The starting design was a 119-residue nanobody modelled against the cell division protein ZapA from Malikia. It sat with CDR2 along a target helix, CDR1 and CDR3 toward the start of that helix, and part of its framework against a neighbouring strand.

Target sequence: MSQRNASQKLEVQIMGQSYTLSCPEGGAAALQDAVDKVDATMCAIRDAGRIKSRDRIAVLACLNIAHELGQGQAEASHQQRLGSLLERLDQALASNDSPEPATR

Starting nanobody: QVKLQESGGGLVQPGESLTLSCAVSVRNFEIPSLGWYRQAPGKQREMVASISSTGRTLYLDSVKGRFTVSRDNTKNTVKLQMNSLKPEDTAIYYCNAYLKDGGKSYDYWGQGTQVTVSS

The two are predicted to dock like this:
Amino acid sequence: MSQRNASQKLEVQIMGQSYTLSCPEGGAAALQDAVDKVDATMCAIRDAGRIKSRDRIAVLACLNIAHELGQGQAEASHQQRLGSLLERLDQALASNDSPEPATR
Amino acid sequence: QVKLQESGGGLVQPGESLTLSCAVSVRNFEIPSLGWYRQAPGKQREMVASISSTGRTLYLDSVKGRFTVSRDNTKNTVKLQMNSLKPEDTAIYYCNAYLKDGGKSYDYWGQGTQVTVSS
């Protein structure tokens, strides 16, 4: 029962520094995606050359990502409406079309 | 439809090398992460190596320096070069693909390929 909550220690690199993080079983891919985003954002701010302090770069990266999350929520709602419209168009146009969605 | 096809497992002696390969058949998805997990009898499944679409890698500590993960974003393939194999590396190795479509994420798994390292 407790083994379903097992975790794995993983070492990640973010803007040149290593961090050891605990990751639940099956969560390594999501962690890697998040690490990629944070690292890319921090490196972009560093490479722009306006900010030299690691602490200030990290704070600005957090602000940028938080801003994107707010816009992503609005865009996800918009994309959901567009997705629904596209499905209706596909159904209306595909009287003889048989391609199946890949979802299960 | 998402399909993962693994290959390259087998029986080898300690110190030998194997290359695992996995082809991912998918359309209209981002693939932020491709990787390899393994599970030995009586043990928990563990991440062995993972590589992002931008080339950043993660490794299990015990395989660092011996295993190398790589991916080909054109062919949507991920490979695991396993050098200096040890009996402790004996396991079923599973390909894993982490896909995103807008705000949703999905994990897909291969059927697994057996790697056996004997003395």

Numbering runs sequentially along each chain and follows no antibody scheme. All structures and binding effects here were computed, and none was measured. Each variant was made from the best design up to that point, the parent sequence.

The first variant was P32G/S52Y/T57A. Binder P32 lay against target D33, S52 hydrogen-bonded to target Q32 and D36, and T57 only grazed Q32. Computationally, it bound far less well than the parent sequence, and no reliable complex emerged. Tyrosine was probably too large to replace a serine so close to the helix, though the other mutations may have contributed.

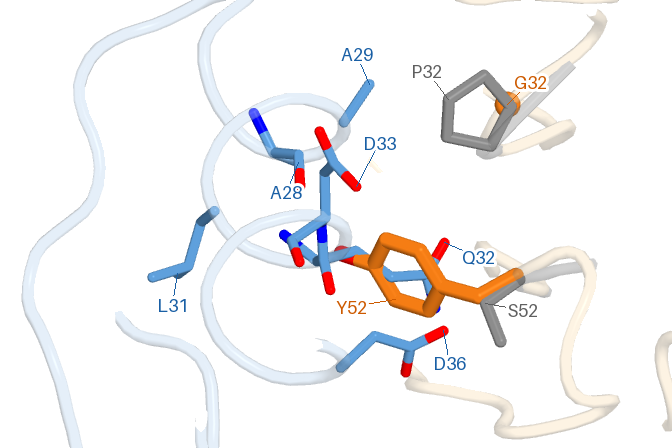
S52Y and P32G overlaid on the parent pose near target Q32, D33 and D36, with old side chains gray, new ones orange and target residues blue. These views use one predicted model apiece and draw its polar contacts as dashes; the discussion ignores those that don't recur across predictions.

In R56N/S105H/D107H, the outgoing R56 had a salt bridge to target D39, S105 had no consistent contact, and D107 skimmed target G26 and A29. The variant was predicted to stick better and became the parent sequence. N56 kept the backbone hydrogen bond to target Q32 and hydrogen-bonded to D36, while the histidines made little contact. The pose shifted: binder P32 and S33 lost contacts, Q44 reached target E25, and L58 gained target L10 and L31. That extra hydrophobic packing may explain the gain, but no single mutation can be credited.

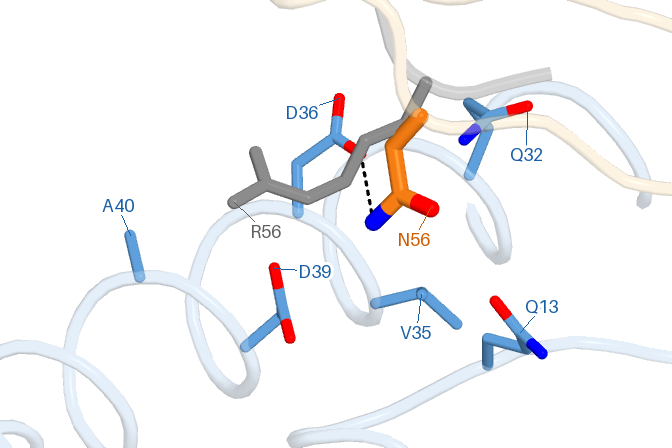
R56N beside target Q32, D36 and D39.

N56D/L58I/Y59W changed three CDR2 residues. N56 bonded to target Q32 and D36, L58 nestled among target L10, V12, L31 and Q32, and Y59 paired backbones with target E11. The predicted consequence was greatly weakened binding, with no dependable pose. An aspartate facing target D36 and D39 would likely be repelled, and branched isoleucine may have fitted the hydrophobic patch poorly.

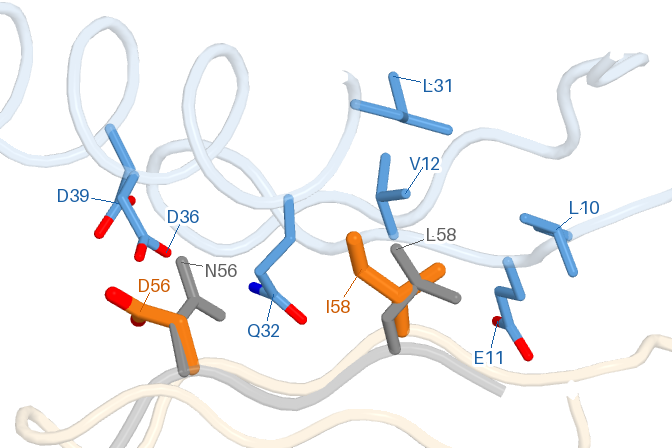
L58I and N56D overlaid on the parent pose, near target L10, V12, L31, Q32 and D36.

N56T/T57S/L58V replaced the same N56 and L58, plus T57, which brushed target E11 and Q32. The modelled bond was far weaker than the parent's, and the binder could not be placed with confidence. Valine may have been too short for the patch, although the changes at 56 and 57 were not tested separately.

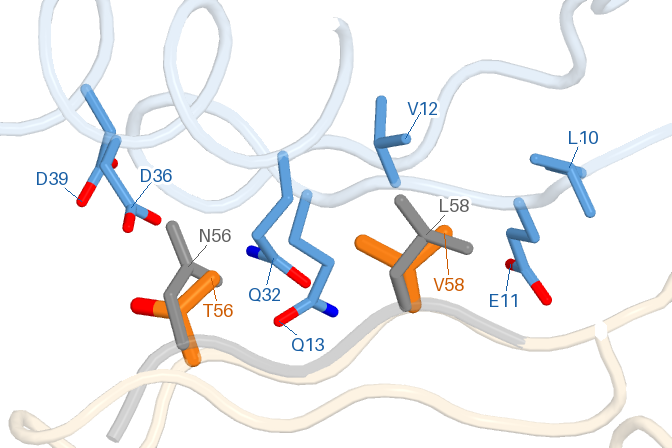
L58V and N56T overlaid on the parent pose, near target L10, V12, Q32 and D36.

T54V/N56K/Y59F altered T54, which scarcely reached target D36, along with N56 and its bond to D36 and the strand-pairing Y59. Computationally, it bound comparably to the parent sequence, which was kept. V54 rested on D36, K56 restored the salt bridge to target D39, and F59 retained the backbone pairing. However, binder Q44 lost target E25 and L58 lost target L10, so gains and losses may have cancelled.

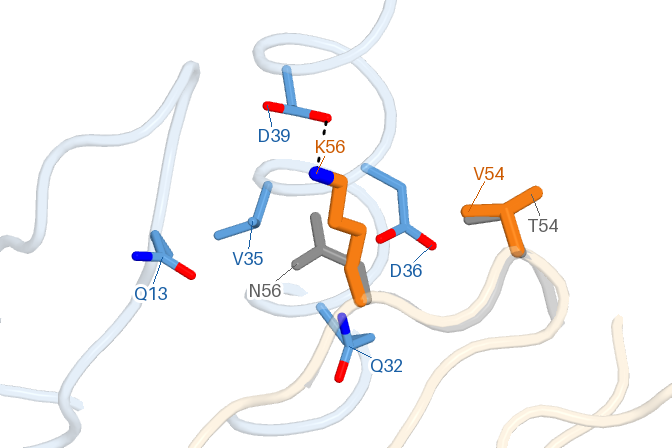
N56K and T54V beside target Q32, D36 and D39.

S50F/Y59F/Y98F removed three hydroxyls. S50 hydrogen-bonded to target Q32, Y59 held target E11 through its backbone, and Y98 touched target A29 and bonded to D33. The variant was predicted to stick much worse and gave no credible complex. F59 had already been tolerated, which cast suspicion on the bulky ring at 50 or the lost hydroxyl at 98.

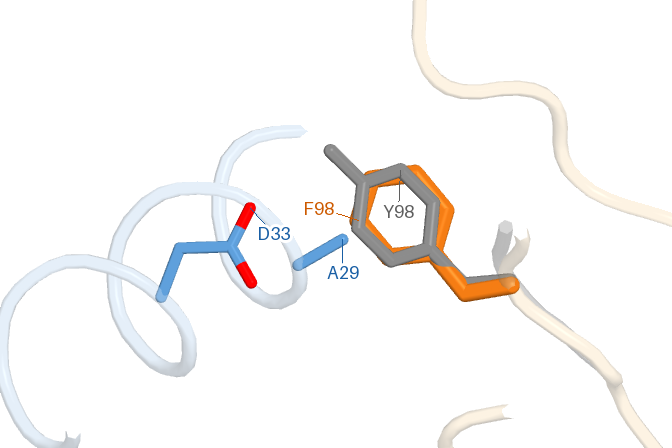
Y98F overlaid on the parent pose, near target A29 and D33.

S50N/N56A/Y98E replaced the side chains that hydrogen-bonded to target Q32, D36 and D33, respectively. The predicted result was sharply weakened binding, without a trustworthy pose. Alanine has no side-chain hydrogen bond to offer, and glutamate would put a negative charge beside D33; either could have hurt.

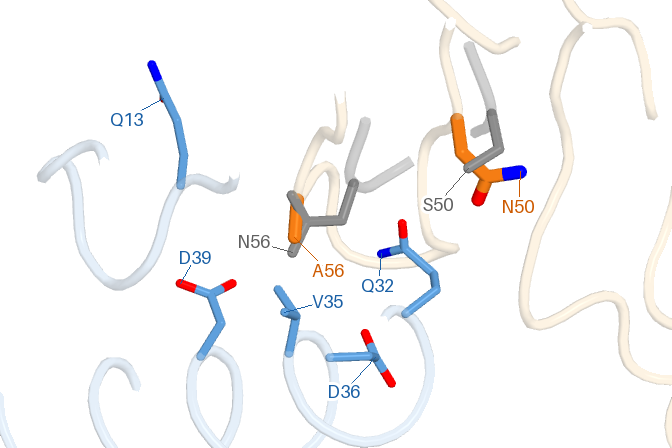
N56A and S50N with target Q32, D36 and D39.

L58M changed only the leucine lying among target L10, V12, L31 and Q32. The modelled bond was stronger, and the mutation was carried forward. M58 kept all those neighbours and also reached target A28. Its longer, flexible side chain probably filled the patch more completely.

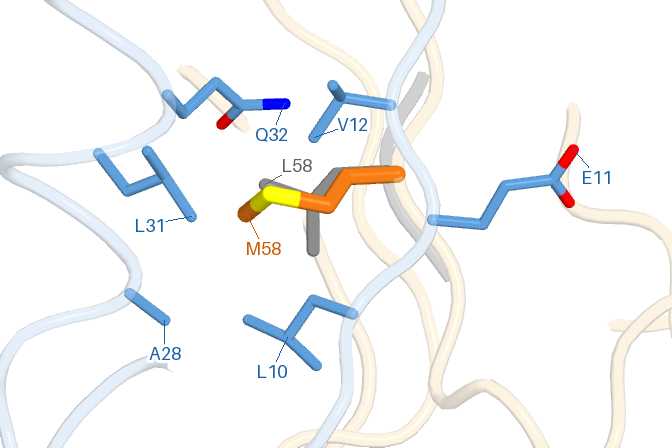
L58M among target L10, V12, A28, L31 and Q32.

S50D/Y59F/Y98F again changed the residues contacting target Q32, E11 and A29/D33, respectively. Computationally, it bound less well than the parent sequence. D50 still hydrogen-bonded to Q32 and F59 still paired with E11, but F98 lay against D33 without bonding to it. The lost bond, or an added acid near an acidic helix, could account for the decline.

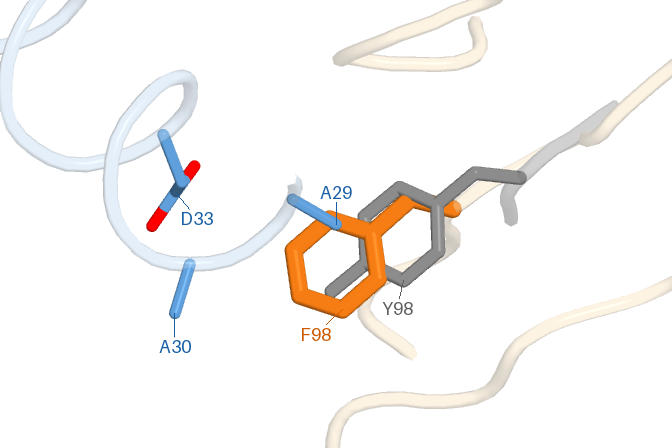
Y98F beside target A29, A30 and D33.

T54L replaced the threonine that only grazed target D36. This binder was predicted to stick better and became the parent sequence. L54 packed against D36, although binder Q44 lost its bond to target E25. Leucine's reach probably added useful surface contact, even against a charged residue.

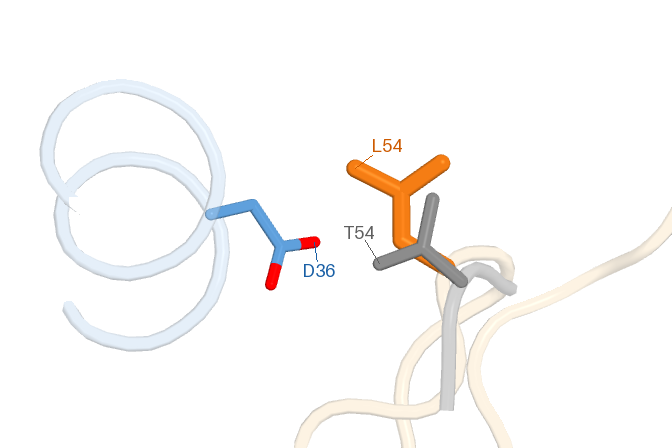
T54L beside target D36.

In P32R/Y98V/L99I, binder P32 and L99 had no lasting contacts, while Y98 lay on target A29 and D33 and bonded to the latter. The predicted consequence was strengthened binding, and all three mutations were kept. Binder R32 formed a salt bridge with target D33, V98 only skimmed A29, and I99 stayed clear. Binder H105 now touched A29 and hydrogen-bonded to D33, while M58 lost target L10. The smaller valine may have made room for these new partners of D33.

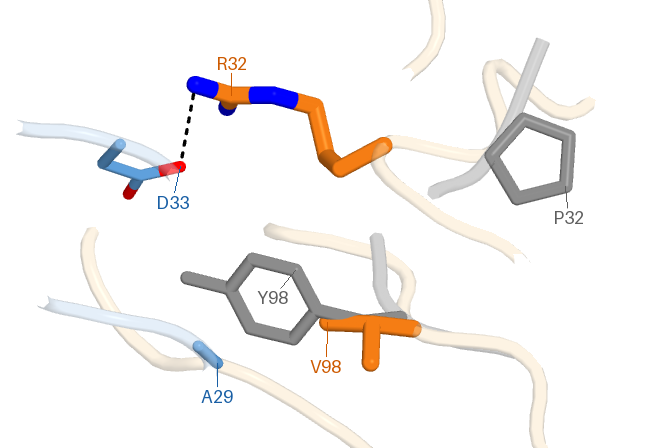
Y98V and P32R beside target A29 and D33.

S52T/T57S/M58G changed S52, which touched target Q32 and bonded to D36, the peripheral T57, and M58, which covered target V12, A28, L31 and Q32. The modelled bond was far weaker, with no convincing pose. Glycine would leave the hydrophobic patch bare, and threonine's extra methyl may have crowded position 52.

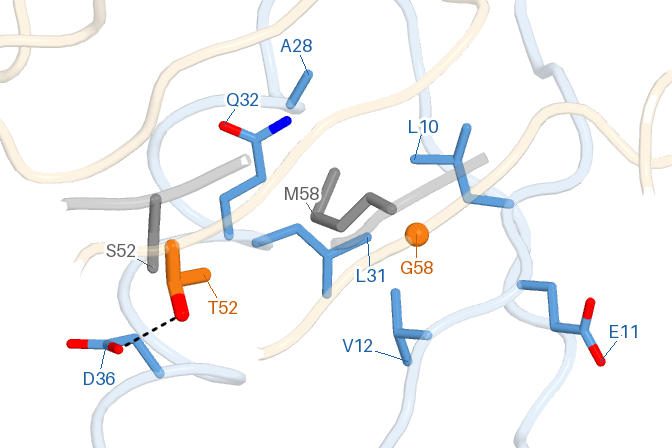
M58G and S52T overlaid on the parent pose, near target V12, A28, L31, Q32 and D36.

S50T/N56H/Y59V altered residues hydrogen-bonded to target Q32, D36 and E11, respectively. Computationally, it compared unfavorably with the parent sequence. Yet T50 and V59 kept their bonds, H56 bonded to both D36 and D39, and binder D61 gained a bond to target T20. The contacts did not explain the drop.

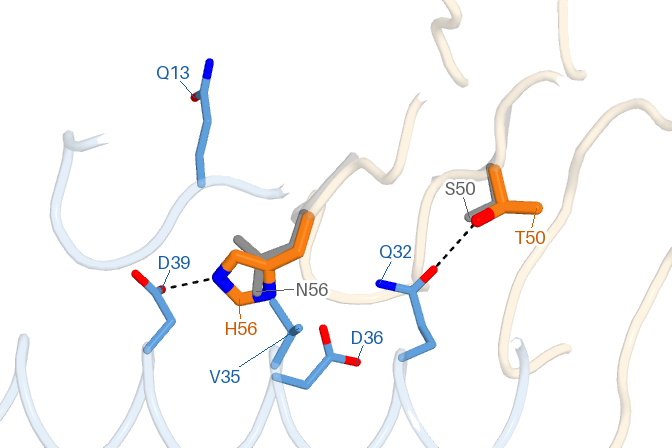
N56H and S50T beside target Q32, D36 and D39.

V98Y/H105Y/H107E was confined to CDR3, where V98 and H107 brushed target A29, and H105 lay on target A29 and A30 and bonded to D33. It was predicted to stick worse than the parent. Y98 packed against A29 and E107 grazed it, but Y105 hardly reached D33, and binder K100 lost its salt bridge there. Losing polar partners for D33 probably outweighed the new packing of binder M58 and L60 on target L10.

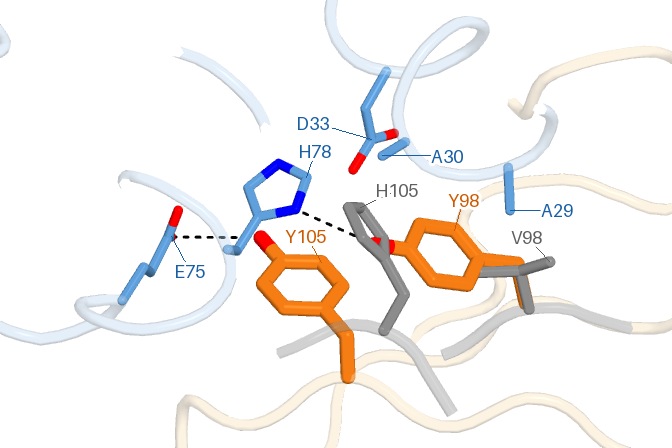
H105Y and V98Y near target A29, A30 and D33, with the old binder overlaid on the new pose.

S50R replaced only the serine hydrogen-bonded to target Q32. The predicted effect was weakened binding. R50 lay against target A28 without that bond, and binder M58 traded A28 for target L10. The long arginine apparently intruded on methionine's space, and its charge found no partner on the target.

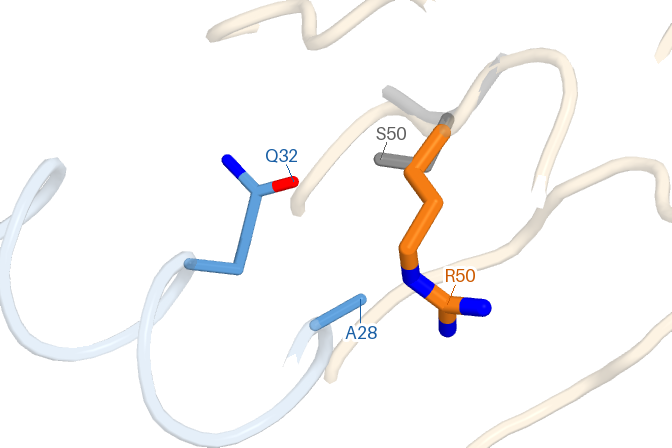
S50R beside target A28 and Q32.

S52F changed just the serine that touched target Q32 and bonded to D36. The modelled bond was far weaker, and no reliable complex formed. Phenylalanine lacks the hydroxyl and is much larger. Together with the tyrosine- and threonine-containing variants, this suggested a tight site suited to serine.

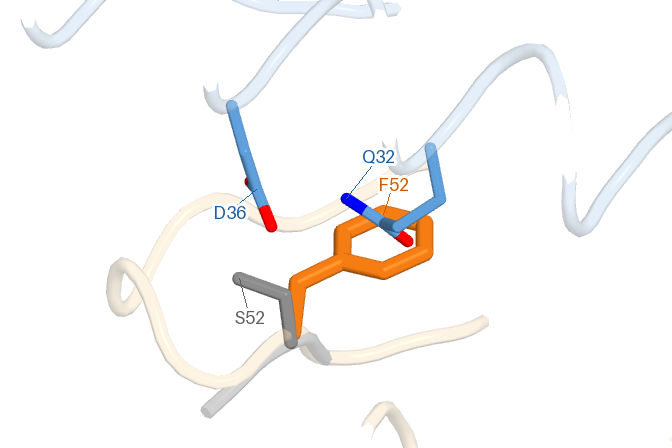
S52F overlaid on the parent pose, near target Q32 and D36.

T57P replaced a residue that only skirted target E11, V12 and Q13. Computationally, it bound about as well as the parent sequence, which was retained. P57 made the same marginal contacts, so this side chain probably contributed little.

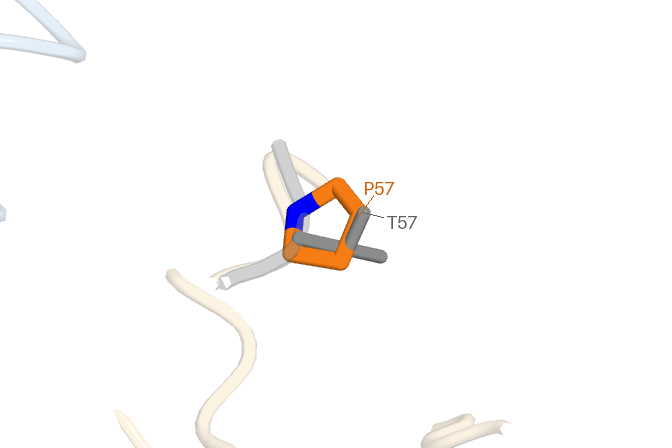
T57P, with no target residue close enough to be drawn.

The best design overall carried P32R/T54L/R56N/L58M/Y98V/L99I/S105H/D107H. It had a confidently modelled interface and was predicted to bind far better than the starting nanobody.

Final sequence: QVKLQESGGGLVQPGESLTLSCAVSVRNFEIRSLGWYRQAPGKQREMVASISSLGNTMYLDSVKGRFTVSRDNTKNTVKLQMNSLKPEDTAIYYCNAVIKDGGKHYHYWGQGTQVTVSS

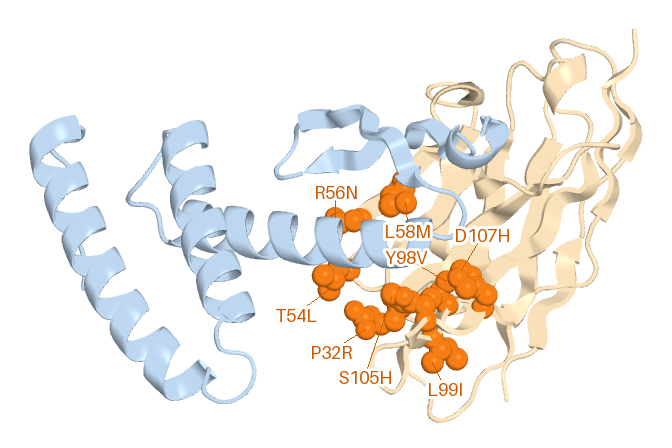
The whole final complex, with the target pale blue, the binder pale orange and side chains that differ from the start as orange spheres.

For this target, the predictions favored a close fit of CDR2 around target Q32 and D36. Binder positions 50 and 52 did best as small, hydrogen-bonding serines. Position 58 preferred a long, flexible hydrophobe over target V12, A28 and L31, and position 54 gained from a leucine against D36. Asparagine served at 56, and a salt bridge from there to target D39 was dispensable. Target D33 was best met by basic or hydrogen-bonding side chains, here binder R32, K100 and H105, alongside a small residue at 98, though these were never isolated. Binder M47, Y59 and D61 held the target strand through backbone hydrogen bonds, and position 57 tolerated proline.

The predictions argued most directly against bulk at binder positions 50 and 52. On the weaker evidence of combined mutations, they also disfavored short or β-branched residues at 58, new acids facing the acidic helix, and changes that stripped target D33 of its polar partners.